# Designing a nanobody against an XS domain-containing protein

The target is an XS domain-containing protein from Pentapetalae: MWPPMVVIMNTQLEQDENEKWLGMGNQELLDNFKDYEKDVKARHSYGPKGHRGMSVLIFESSVVGYMEAERLNKHFENEGTDRDAWDQSLRRILYYPGGQRQLYGYMATKRDLDFFNQHCQGKSKLKFELVSYHERVVNELKQMNENNQQLIWYKNKIAKEQMHSKALEESFTLVSQRLRKE

The starting nanobody, numbered sequentially along its chain: QVQLVESGGGSVQAGGSLRLSCAASGRTDIIYAMAWFRQAPGKERENVAVIFWSDGKAYYAESVKGRFTISRDNAKNTVYLQMNSLKPEDTAVYYCAATRVDSDDYFDENIYNYWGQGTQVTVSS

The predicted pose of the binder on its target:
């Protein structure tokens, strides 16, 4: 799915004096994810009663963006705050003692984005395409191969580190940072 | 709690100008953005213009771009909509709105927490 997106749940705050739900804004949400892609965008699902408690982080539509989204998805899996934890509604921890909010997150699917778009009008709808990761990665590498000596280095690094996703992520992040600065 | 009061509506002939004002009172420190919406008879309410409180950046609907200008007076907590080259199609009730939420969905009325009572603008041909 492109652009790569991660769903963030439990982003609804309190009701205002008109019983309309408030939620986390862009800056408040993005401040939780400063260690990821610097230009990550945030969108929030709104309906007639206000914020719906569902937000989406939108990563760059590239191999870099996909790897960053996958790294965040793995973080939620490792913390036990993923899709399965959220779907078990009777066991959710929304706030810890002291009022710290617990965010839940997972890689977005078509169903998630259809739900996000349920009350959206026109330009508010999230746009996305269903393309396999393999097709997108292969096409991006073909495009890069013609113009950049770093592609040779990058291809060798991926092949060497495929069995160790953490090392692969670190190598890919380094190359991606250099390509963005170009 | 924020209260919004519009003024400056009225009747004008096509090609004329009007200036709407929206005075904000109460907890104005929580305002992130203010906007003008309008609703013509039999139509859905639509965004006209938005101004962000921190940096003063403004955004406009395509139908009013180049004719309308949104501005603010920080000392008075007041937002203005200068409407020039008015057309009969601009006839509507104009509403002032404010949001306390940092969102890129600034054209969506669902993010706005506070609304004025509306002021009528009538443009005759």
């Amino acid at each position: 799915m492109w652009p790569p997106m991660v769903v963030i749940m439990n982003t609804q705050l309190e009701q205002d004096e008109n019983e309309k739900w408030l939620g986390m804004g862009n800056q408040e949400l993005l401040d939780n994810f400063k260690d990821y892609e610097k230009d990550v965008k945030a969108r929030h699902s709104y309906g007639p009663k206000g914020h719906r408690g569902m937000s989406v982080l939108i990563f760059e539509s590239s191999v870099v963006g996909y790897m960053e989204a996958e790294r965040l998805n793995k973080h939620f899996e490792n913390e036990g705050t993923d899709r399965d934890a959220w779907d078990q509604s009777l066991r959710r921890i929304l706030y810890y003692p002291g009022g710290q909010r617990q965010l839940y997150g997972y890689m977005a699917t078509k169903r998630d984005l259809d739900f996000f778009n349920q009350h959206c009008q026109g330009k508010s709808k999230l746009k996305f395409e269903l393309v396999s990761y393999h097709e997108r990665v292969v096409n991006e590498l073909k495009q890069m191969n013609e113009n950049n000596q770093q592609l040779i280095w990058y291809k060798n690094k991926i092949a060497k580190e495929q069995m160790h996703s953490k090392a692969l992520e670190e190598s890919f992040t380094l190359v991606s940072q250099r390509l963005r600065k170009e | 709690q924020v209260q919004l009061v519009e003024s400056g509506g009225g009747s004008v002939q096509a090609g004329g100008s009007l200036r709407l004002s929206c005075a904000a009172s109460g907890r104005t420190d929580i305002i992130y953005a203010m906007a003008w919406f309008r609703q013509a008879p039999g139509k859905e309410r639509e965004n006209v213009a938005v101004i962000f409180w921190s940096d003063g950046k403004a955004y406009y609907a395509e139908s009013v771009k180049g004719r309308f200008t949104i501005s603010r007076d920080n000392a008075k907590n007041t937002v203005y909509l200068q409407m020039n080259s008015l057309k009969p199609e601009d006839t509507a009730v104009y509403y002032c709105a404010a949001t306390r939420v940092d969102s890129d969905d600034y054209f969506d009325e669902n993010i706005y927490n506070y609304w004025g009572q509306g002021t009528q603008v009538t443009v005759s041909s």

All structures and effects described here are computed predictions, not experimental measurements.

## Aspartate 104 to threonine, asparagine 110 to glycine

What happens when the nanobody's CDR3 loop loses an acid and an amide?

Prediction: Affinity decreases. Neither the starting design nor this variant settles into a reliable position on the target, so contacts cannot explain the difference. The starting design remains the parent.

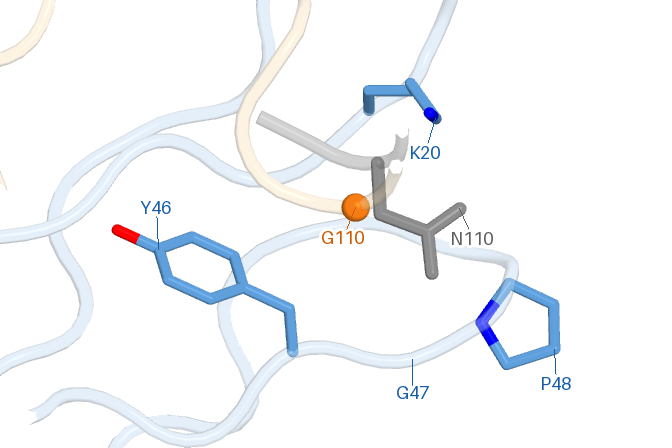
Asparagine 110 to glycine near target Tyr46, Gly47 and Pro48, with old side chains gray, new ones orange and target residues blue. The close-ups each come from a single predicted structure, whose polar contacts are dashed; the discussion ignores those that don't recur across predictions.

## Serine 103 to tryptophan, phenylalanine 107 to threonine

What if CDR3 gains an aromatic side chain in one place and loses one in another?

Prediction: This pair lowers affinity. The model still cannot place the nanobody with confidence, leaving no contacts to interpret, and both mutations are dropped.

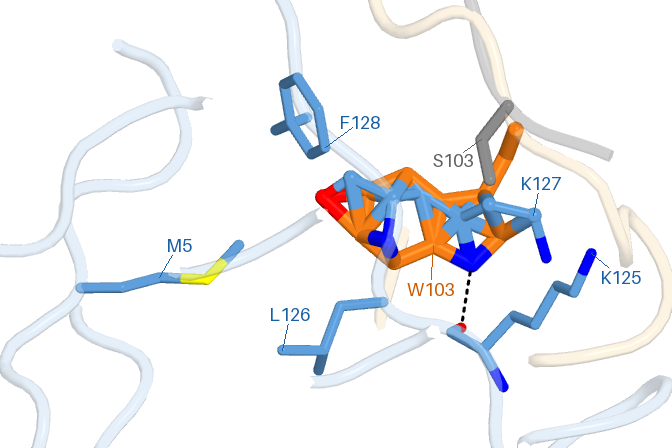
Serine 103 to tryptophan near target Met5, Leu126 and Phe128, with the old binder overlaid on the new pose.

## Asparagine 110 to tyrosine, isoleucine 111 to alanine

How does CDR3 fare with a ring at 110 and a smaller neighbor?

Prediction: Affinity increases sharply, and a defined binding pose appears. Tyr110 lies against the target's Tyr46, Gly47, Pro48 and His119, while Ala111 also touches Tyr46.

A broad ring plausibly suits this loop patch of rings and exposed backbone, and alanine may leave it room, though the two contributions cannot be separated. This design becomes the parent.

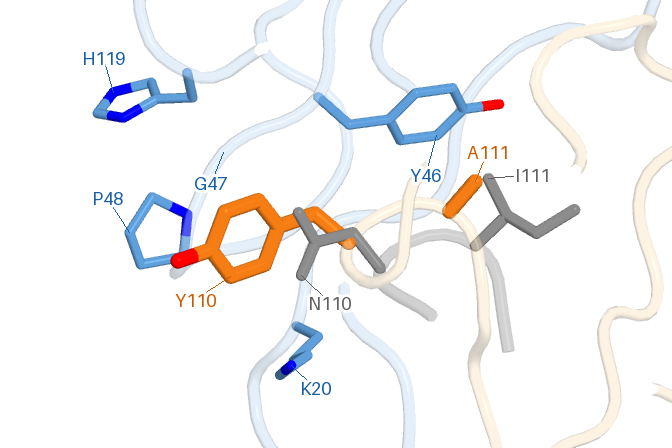
Asparagine 110 to tyrosine and isoleucine 111 to alanine beside target Tyr46, Gly47, Pro48 and His119.

## Arginine 100 to glutamate, tyrosine 110 to histidine

What do a charge reversal and a smaller ring do in CDR3?

Prediction: A large decrease in affinity follows, and the pose becomes uncertain. In the parent, Arg100 rests on target Leu22 and Tyr110 covers the patch around Pro48. Glutamate is shorter than arginine, and histidine offers less nonpolar surface than tyrosine, so either could be responsible. The parent stays.

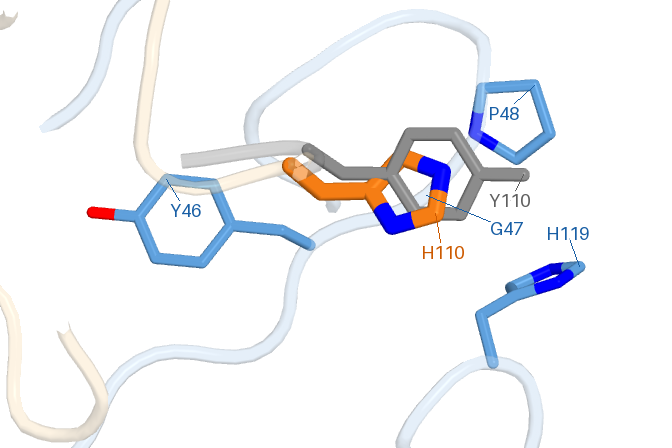
Tyrosine 110 to histidine, overlaid on the parent's pose beside target Tyr46, Pro48 and His119.

## Aspartate 108 to tryptophan, tyrosine 110 to lysine

What about a large ring at 108 and a positive charge at 110?

Prediction: Affinity falls steeply, with no dependable pose. The parent's Asp108 sits against target Ser124 and hydrogen-bonds to it through its own backbone, an arrangement tryptophan may crowd. Flexible lysine also lacks the flat face that Tyr110 presents to the target. Neither mutation is kept.

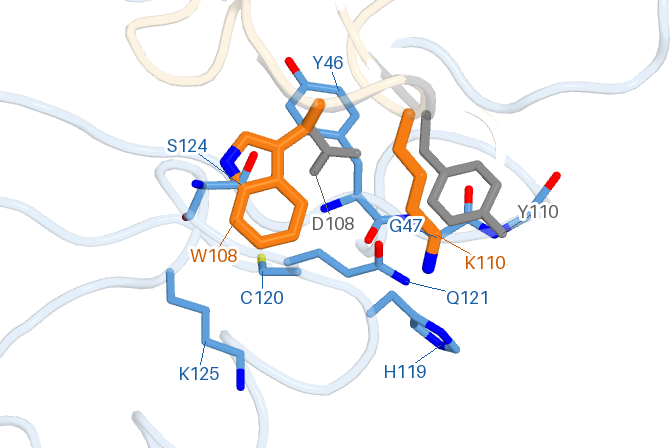
Aspartate 108 to tryptophan and tyrosine 110 to lysine, overlaid on the parent's pose near target Tyr46, Pro48 and Ser124.

## Aspartate 104 to valine, aspartate 105 to phenylalanine

How does the interface respond when two adjacent CDR3 acids turn hydrophobic?

Prediction: Affinity drops substantially, and the nanobody loses its defined placement. In the parent, Asp104 hydrogen-bonds to target Asn26, while Asp105 forms a salt bridge with Arg43 and a hydrogen bond to the His44 backbone. The new side chains can do none of this, which probably leaves those polar groups poorly matched. The parent is retained.

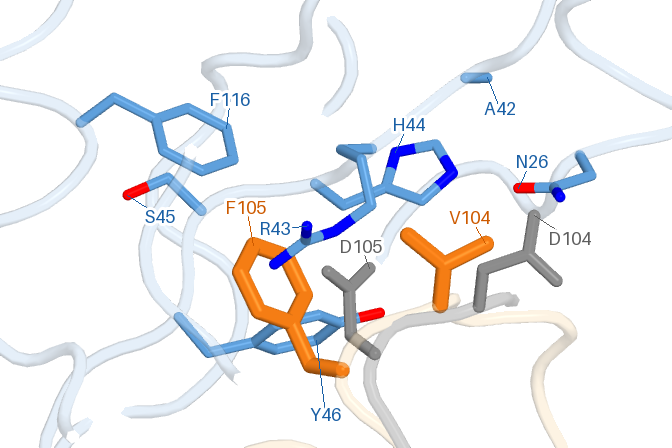
Aspartate 104 to valine and aspartate 105 to phenylalanine, overlaid on the parent's pose near target Asn26, Arg43 and His44.

## Aspartate 102 to arginine, phenylalanine 107 to lysine

What is the effect of two more positive charges in CDR3?

Prediction: Affinity decreases greatly, and no trustworthy pose remains, so the pair is discarded. The parent's Asp102 hydrogen-bonds to the backbone of target Asn26 and Gln27, at the start of a helix, where an acid is often well suited and arginine is not. Lys107, meanwhile, replaces a ring resting on target Lys123 with a potentially repelling charge.

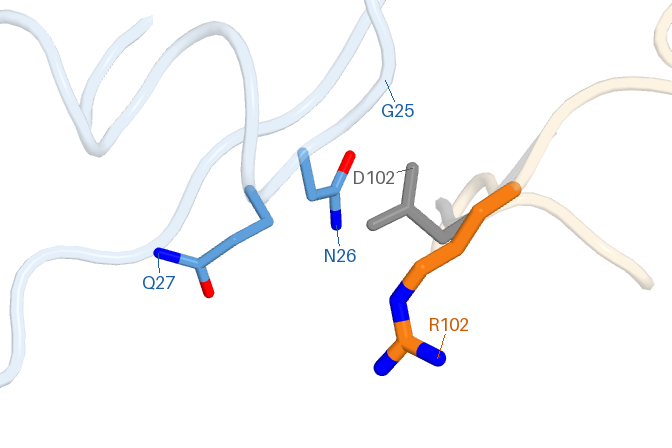
Aspartate 102 to arginine beside target Gly25, Asn26 and Gln27.

## Phenylalanine 107 to isoleucine, alanine 111 to serine

What comes of a branched side chain at 107 and a hydroxyl at 111?

Prediction: Affinity is essentially unchanged. Ile107 keeps the contact with target Lys123 and adds Ser124, and Ser111 meets Tyr46 as alanine did. The nanobody's framework Glu44 loses its hydrogen bond to target Gln121. Another hydrophobic residue at 107 and another small one at 111 seem acceptable, but the parent stays.

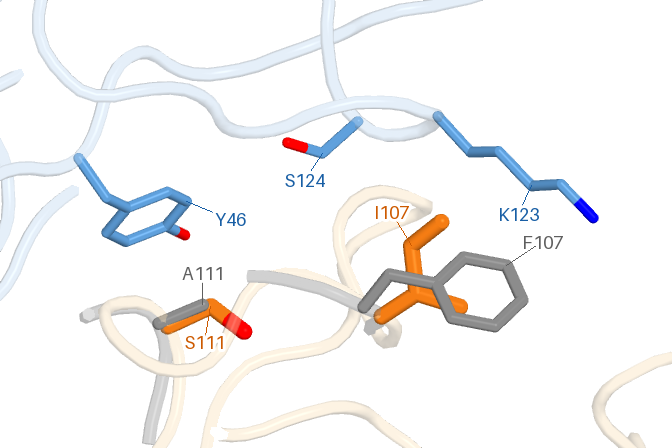
Phenylalanine 107 to isoleucine and alanine 111 to serine near target Tyr46, Lys123 and Ser124.

## Valine 101 to threonine, aspartate 105 to glutamine

How do two neutral, polar replacements in CDR3 perform?

Prediction: Affinity increases. Thr101, like the valine before it, only grazes the target. Gln105 keeps the contacts with target Arg43 and His44, including the hydrogen bond to the His44 backbone, but gives up the salt bridge and the contact with Tyr46.

Neighbors in the loop adjust: Asp104 trades its hydrogen bond to target Asn26 for a salt bridge with Arg43, and Asp108 now reaches Tyr46. This rearrangement may explain the gain, although neither mutation is tested alone. Both pass into the new parent.

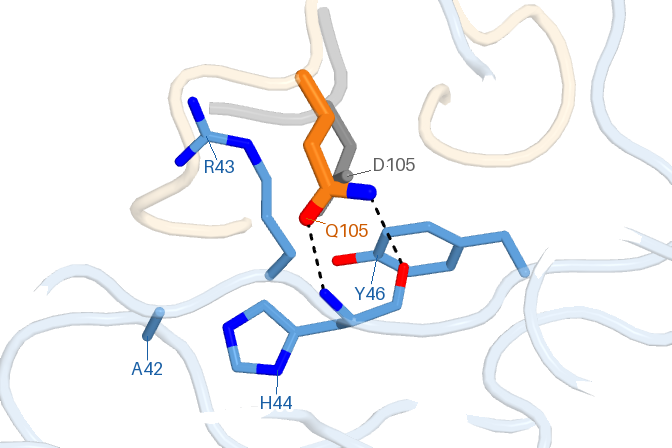
Aspartate 105 to glutamine beside target Arg43, His44 and Tyr46.

## Aspartate 29 to serine, serine 103 to threonine

What do two modest changes, in CDR1 and CDR3, bring?

Prediction: Affinity holds about level. Position 29 has no lasting contact with the target in either form, and Thr103 brushes target Asn26, His44 and Tyr46 just as serine does. The hydrogen bond from framework Glu44 to target Gln121 disappears at no evident cost. The parent is unchanged.

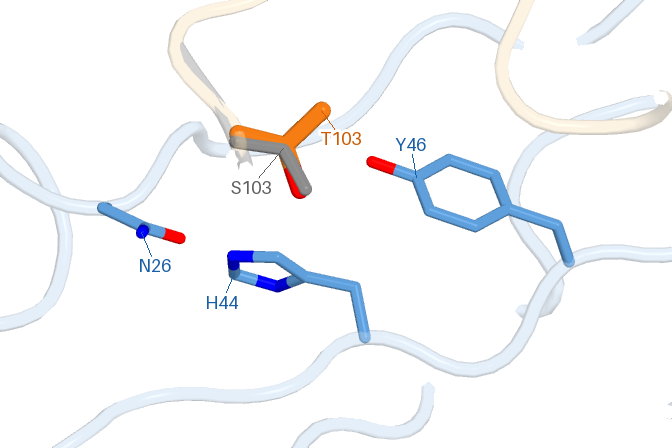
Serine 103 to threonine near target Asn26, His44 and Tyr46.

## Aspartate 104 to alanine, phenylalanine 107 to asparagine

What if CDR3 exchanges an acid for a methyl group and a ring for an amide?

Prediction: The result is a decrease in affinity. Ala104 cannot form the salt bridge with target Arg43. Asn107 hydrogen-bonds to target Ser124, as the Phe107 backbone did, but no longer rests on Lys123. The nanobody's Asp108 also slips off target Tyr46. Lost charge pairing and lost packing may both count, and the variant is set aside.

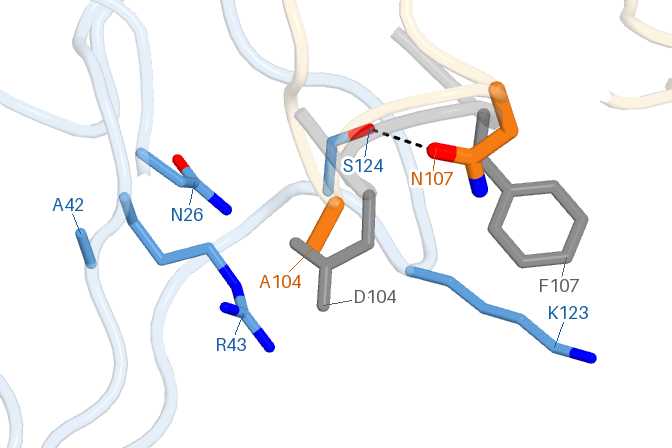
Aspartate 104 to alanine and phenylalanine 107 to asparagine near target Arg43, Lys123 and Ser124.

## Aspartate 102 to glycine, alanine 111 to leucine

How does removing the side chain at 102 combine with enlarging the one at 111?

Prediction: Affinity goes down. Gly102 keeps the backbone-to-backbone hydrogen bond with target Asn26 but loses the packing there and the bond to Gln27. Leu111 still touches target Tyr46, yet Tyr110 loses His119 and Asp108 loses Ser124, possibly because the bulkier leucine shifts the loop. Asp104 regains its hydrogen bond to Asn26, apparently too little to compensate. The parent stands.

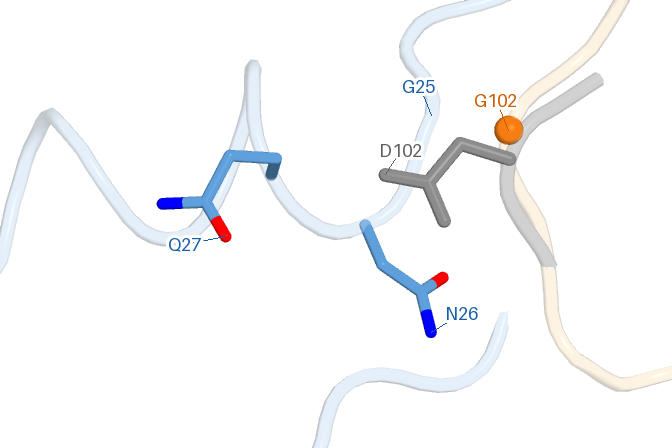
Aspartate 102 to glycine beside target Gly25, Asn26 and Gln27.

## Aspartate 102 to alanine, aspartate 104 to asparagine

What happens when both of these CDR3 acids become neutral?

Prediction: Affinity decreases markedly. Ala102 retains only the backbone pairing with target Asn26. Asn104, though shaped like aspartate, loses the salt bridge and merely skims Arg43. The carboxylates themselves appear to matter, at one position or both, and neither mutation is carried forward.

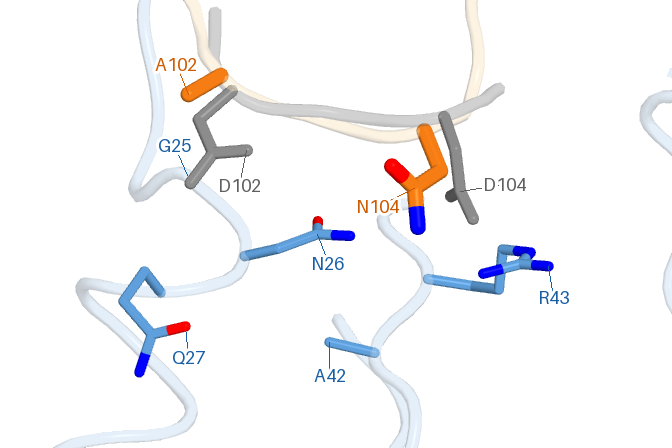
Aspartate 102 to alanine and aspartate 104 to asparagine near target Asn26, Gln27 and Arg43.

## Aspartate 102 to phenylalanine, aspartate 104 to serine

How do a ring and a hydroxyl compare with the same two acids?

Prediction: Affinity is much lower, despite new contacts. Phe102 preserves the packing and backbone bond with target Asn26. Ser104 hydrogen-bonds to Asn26 and the Ala42 backbone, and Ser103 gains a bond to target Tyr46.

However, the Gln27 bond and the Arg43 salt bridge are gone, as in the previous step. Extra neutral hydrogen bonds seem a poor substitute for them, and the parent is kept.

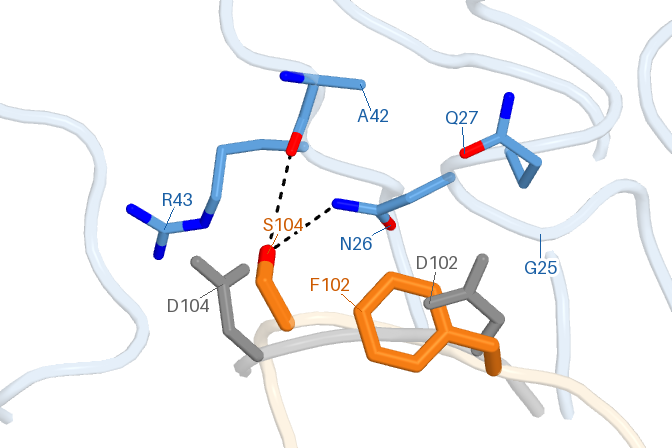
Aspartate 102 to phenylalanine and aspartate 104 to serine near target Asn26, Gln27, Ala42 and Arg43.

## Phenylalanine 107 to tryptophan, aspartate 108 to asparagine

What does a larger ring beside a neutralized acid do in CDR3?

Prediction: Affinity decreases. Trp107 still lies against target Lys123 but loses the backbone hydrogen bond to Ser124, while Asn108 keeps Ser124 and loses Tyr46. Framework Glu44 also lets go of target Gln121. Either mutation might unsettle this stretch of the loop, and both are dropped.

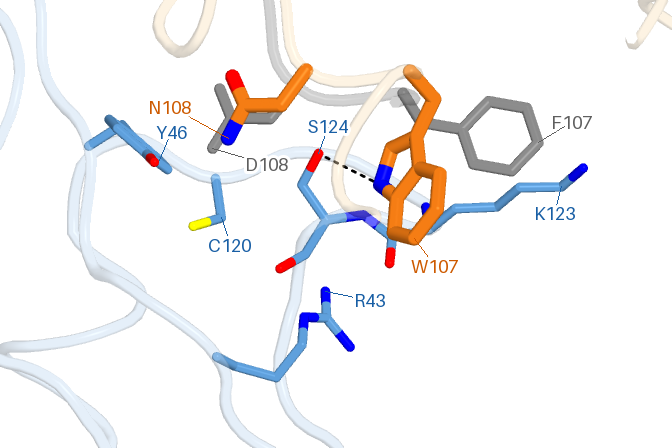
Phenylalanine 107 to tryptophan and aspartate 108 to asparagine near target Tyr46, Lys123 and Ser124.

## What this target wants from a binder

The best design carries Thr101, Gln105, Tyr110 and Ala111. Its predicted affinity is far above that of the start, and its interface is modelled with moderate confidence.

Final sequence: QVQLVESGGGSVQAGGSLRLSCAASGRTDIIYAMAWFRQAPGKERENVAVIFWSDGKAYYAESVKGRFTISRDNAKNTVYLQMNSLKPEDTAVYYCAATRTDSDQYFDEYAYNYWGQGTQVTVSS

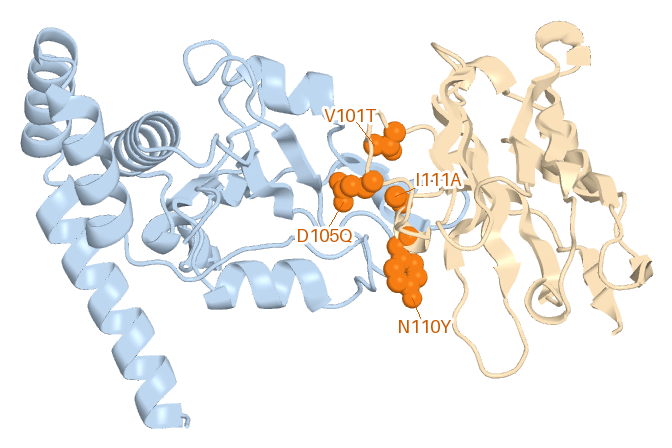
The final complex, with the target pale blue, the binder pale orange and side chains that differ from the start as orange spheres.

CDR3 carries most of the interface, with framework Gln1 and Glu44 touching target Glu17 and Gln121. Because mutations came in pairs, individual preferences are inferences.

The predictions favor tyrosine at 110 against the target's Tyr46, Gly47, Pro48 and His119, with a small residue at 111. They favor aspartate at 102 for the backbone around Asn26 and Gln27, aspartate at 104 for Arg43, and glutamine at 105, alongside Thr101, for the His44 backbone. Phenylalanine or isoleucine at 107 suits Lys123, while Arg100 and Asp108 are best kept against Leu22 and Ser124, respectively. Binder positions 29 and 103 tolerate the mild changes tried.

The predictions argue against removing the acids at 102 and 104, making 104 and 105 hydrophobic, adding positive charge at 102, 107 or 110, and adding bulk at 107, 108 or 111.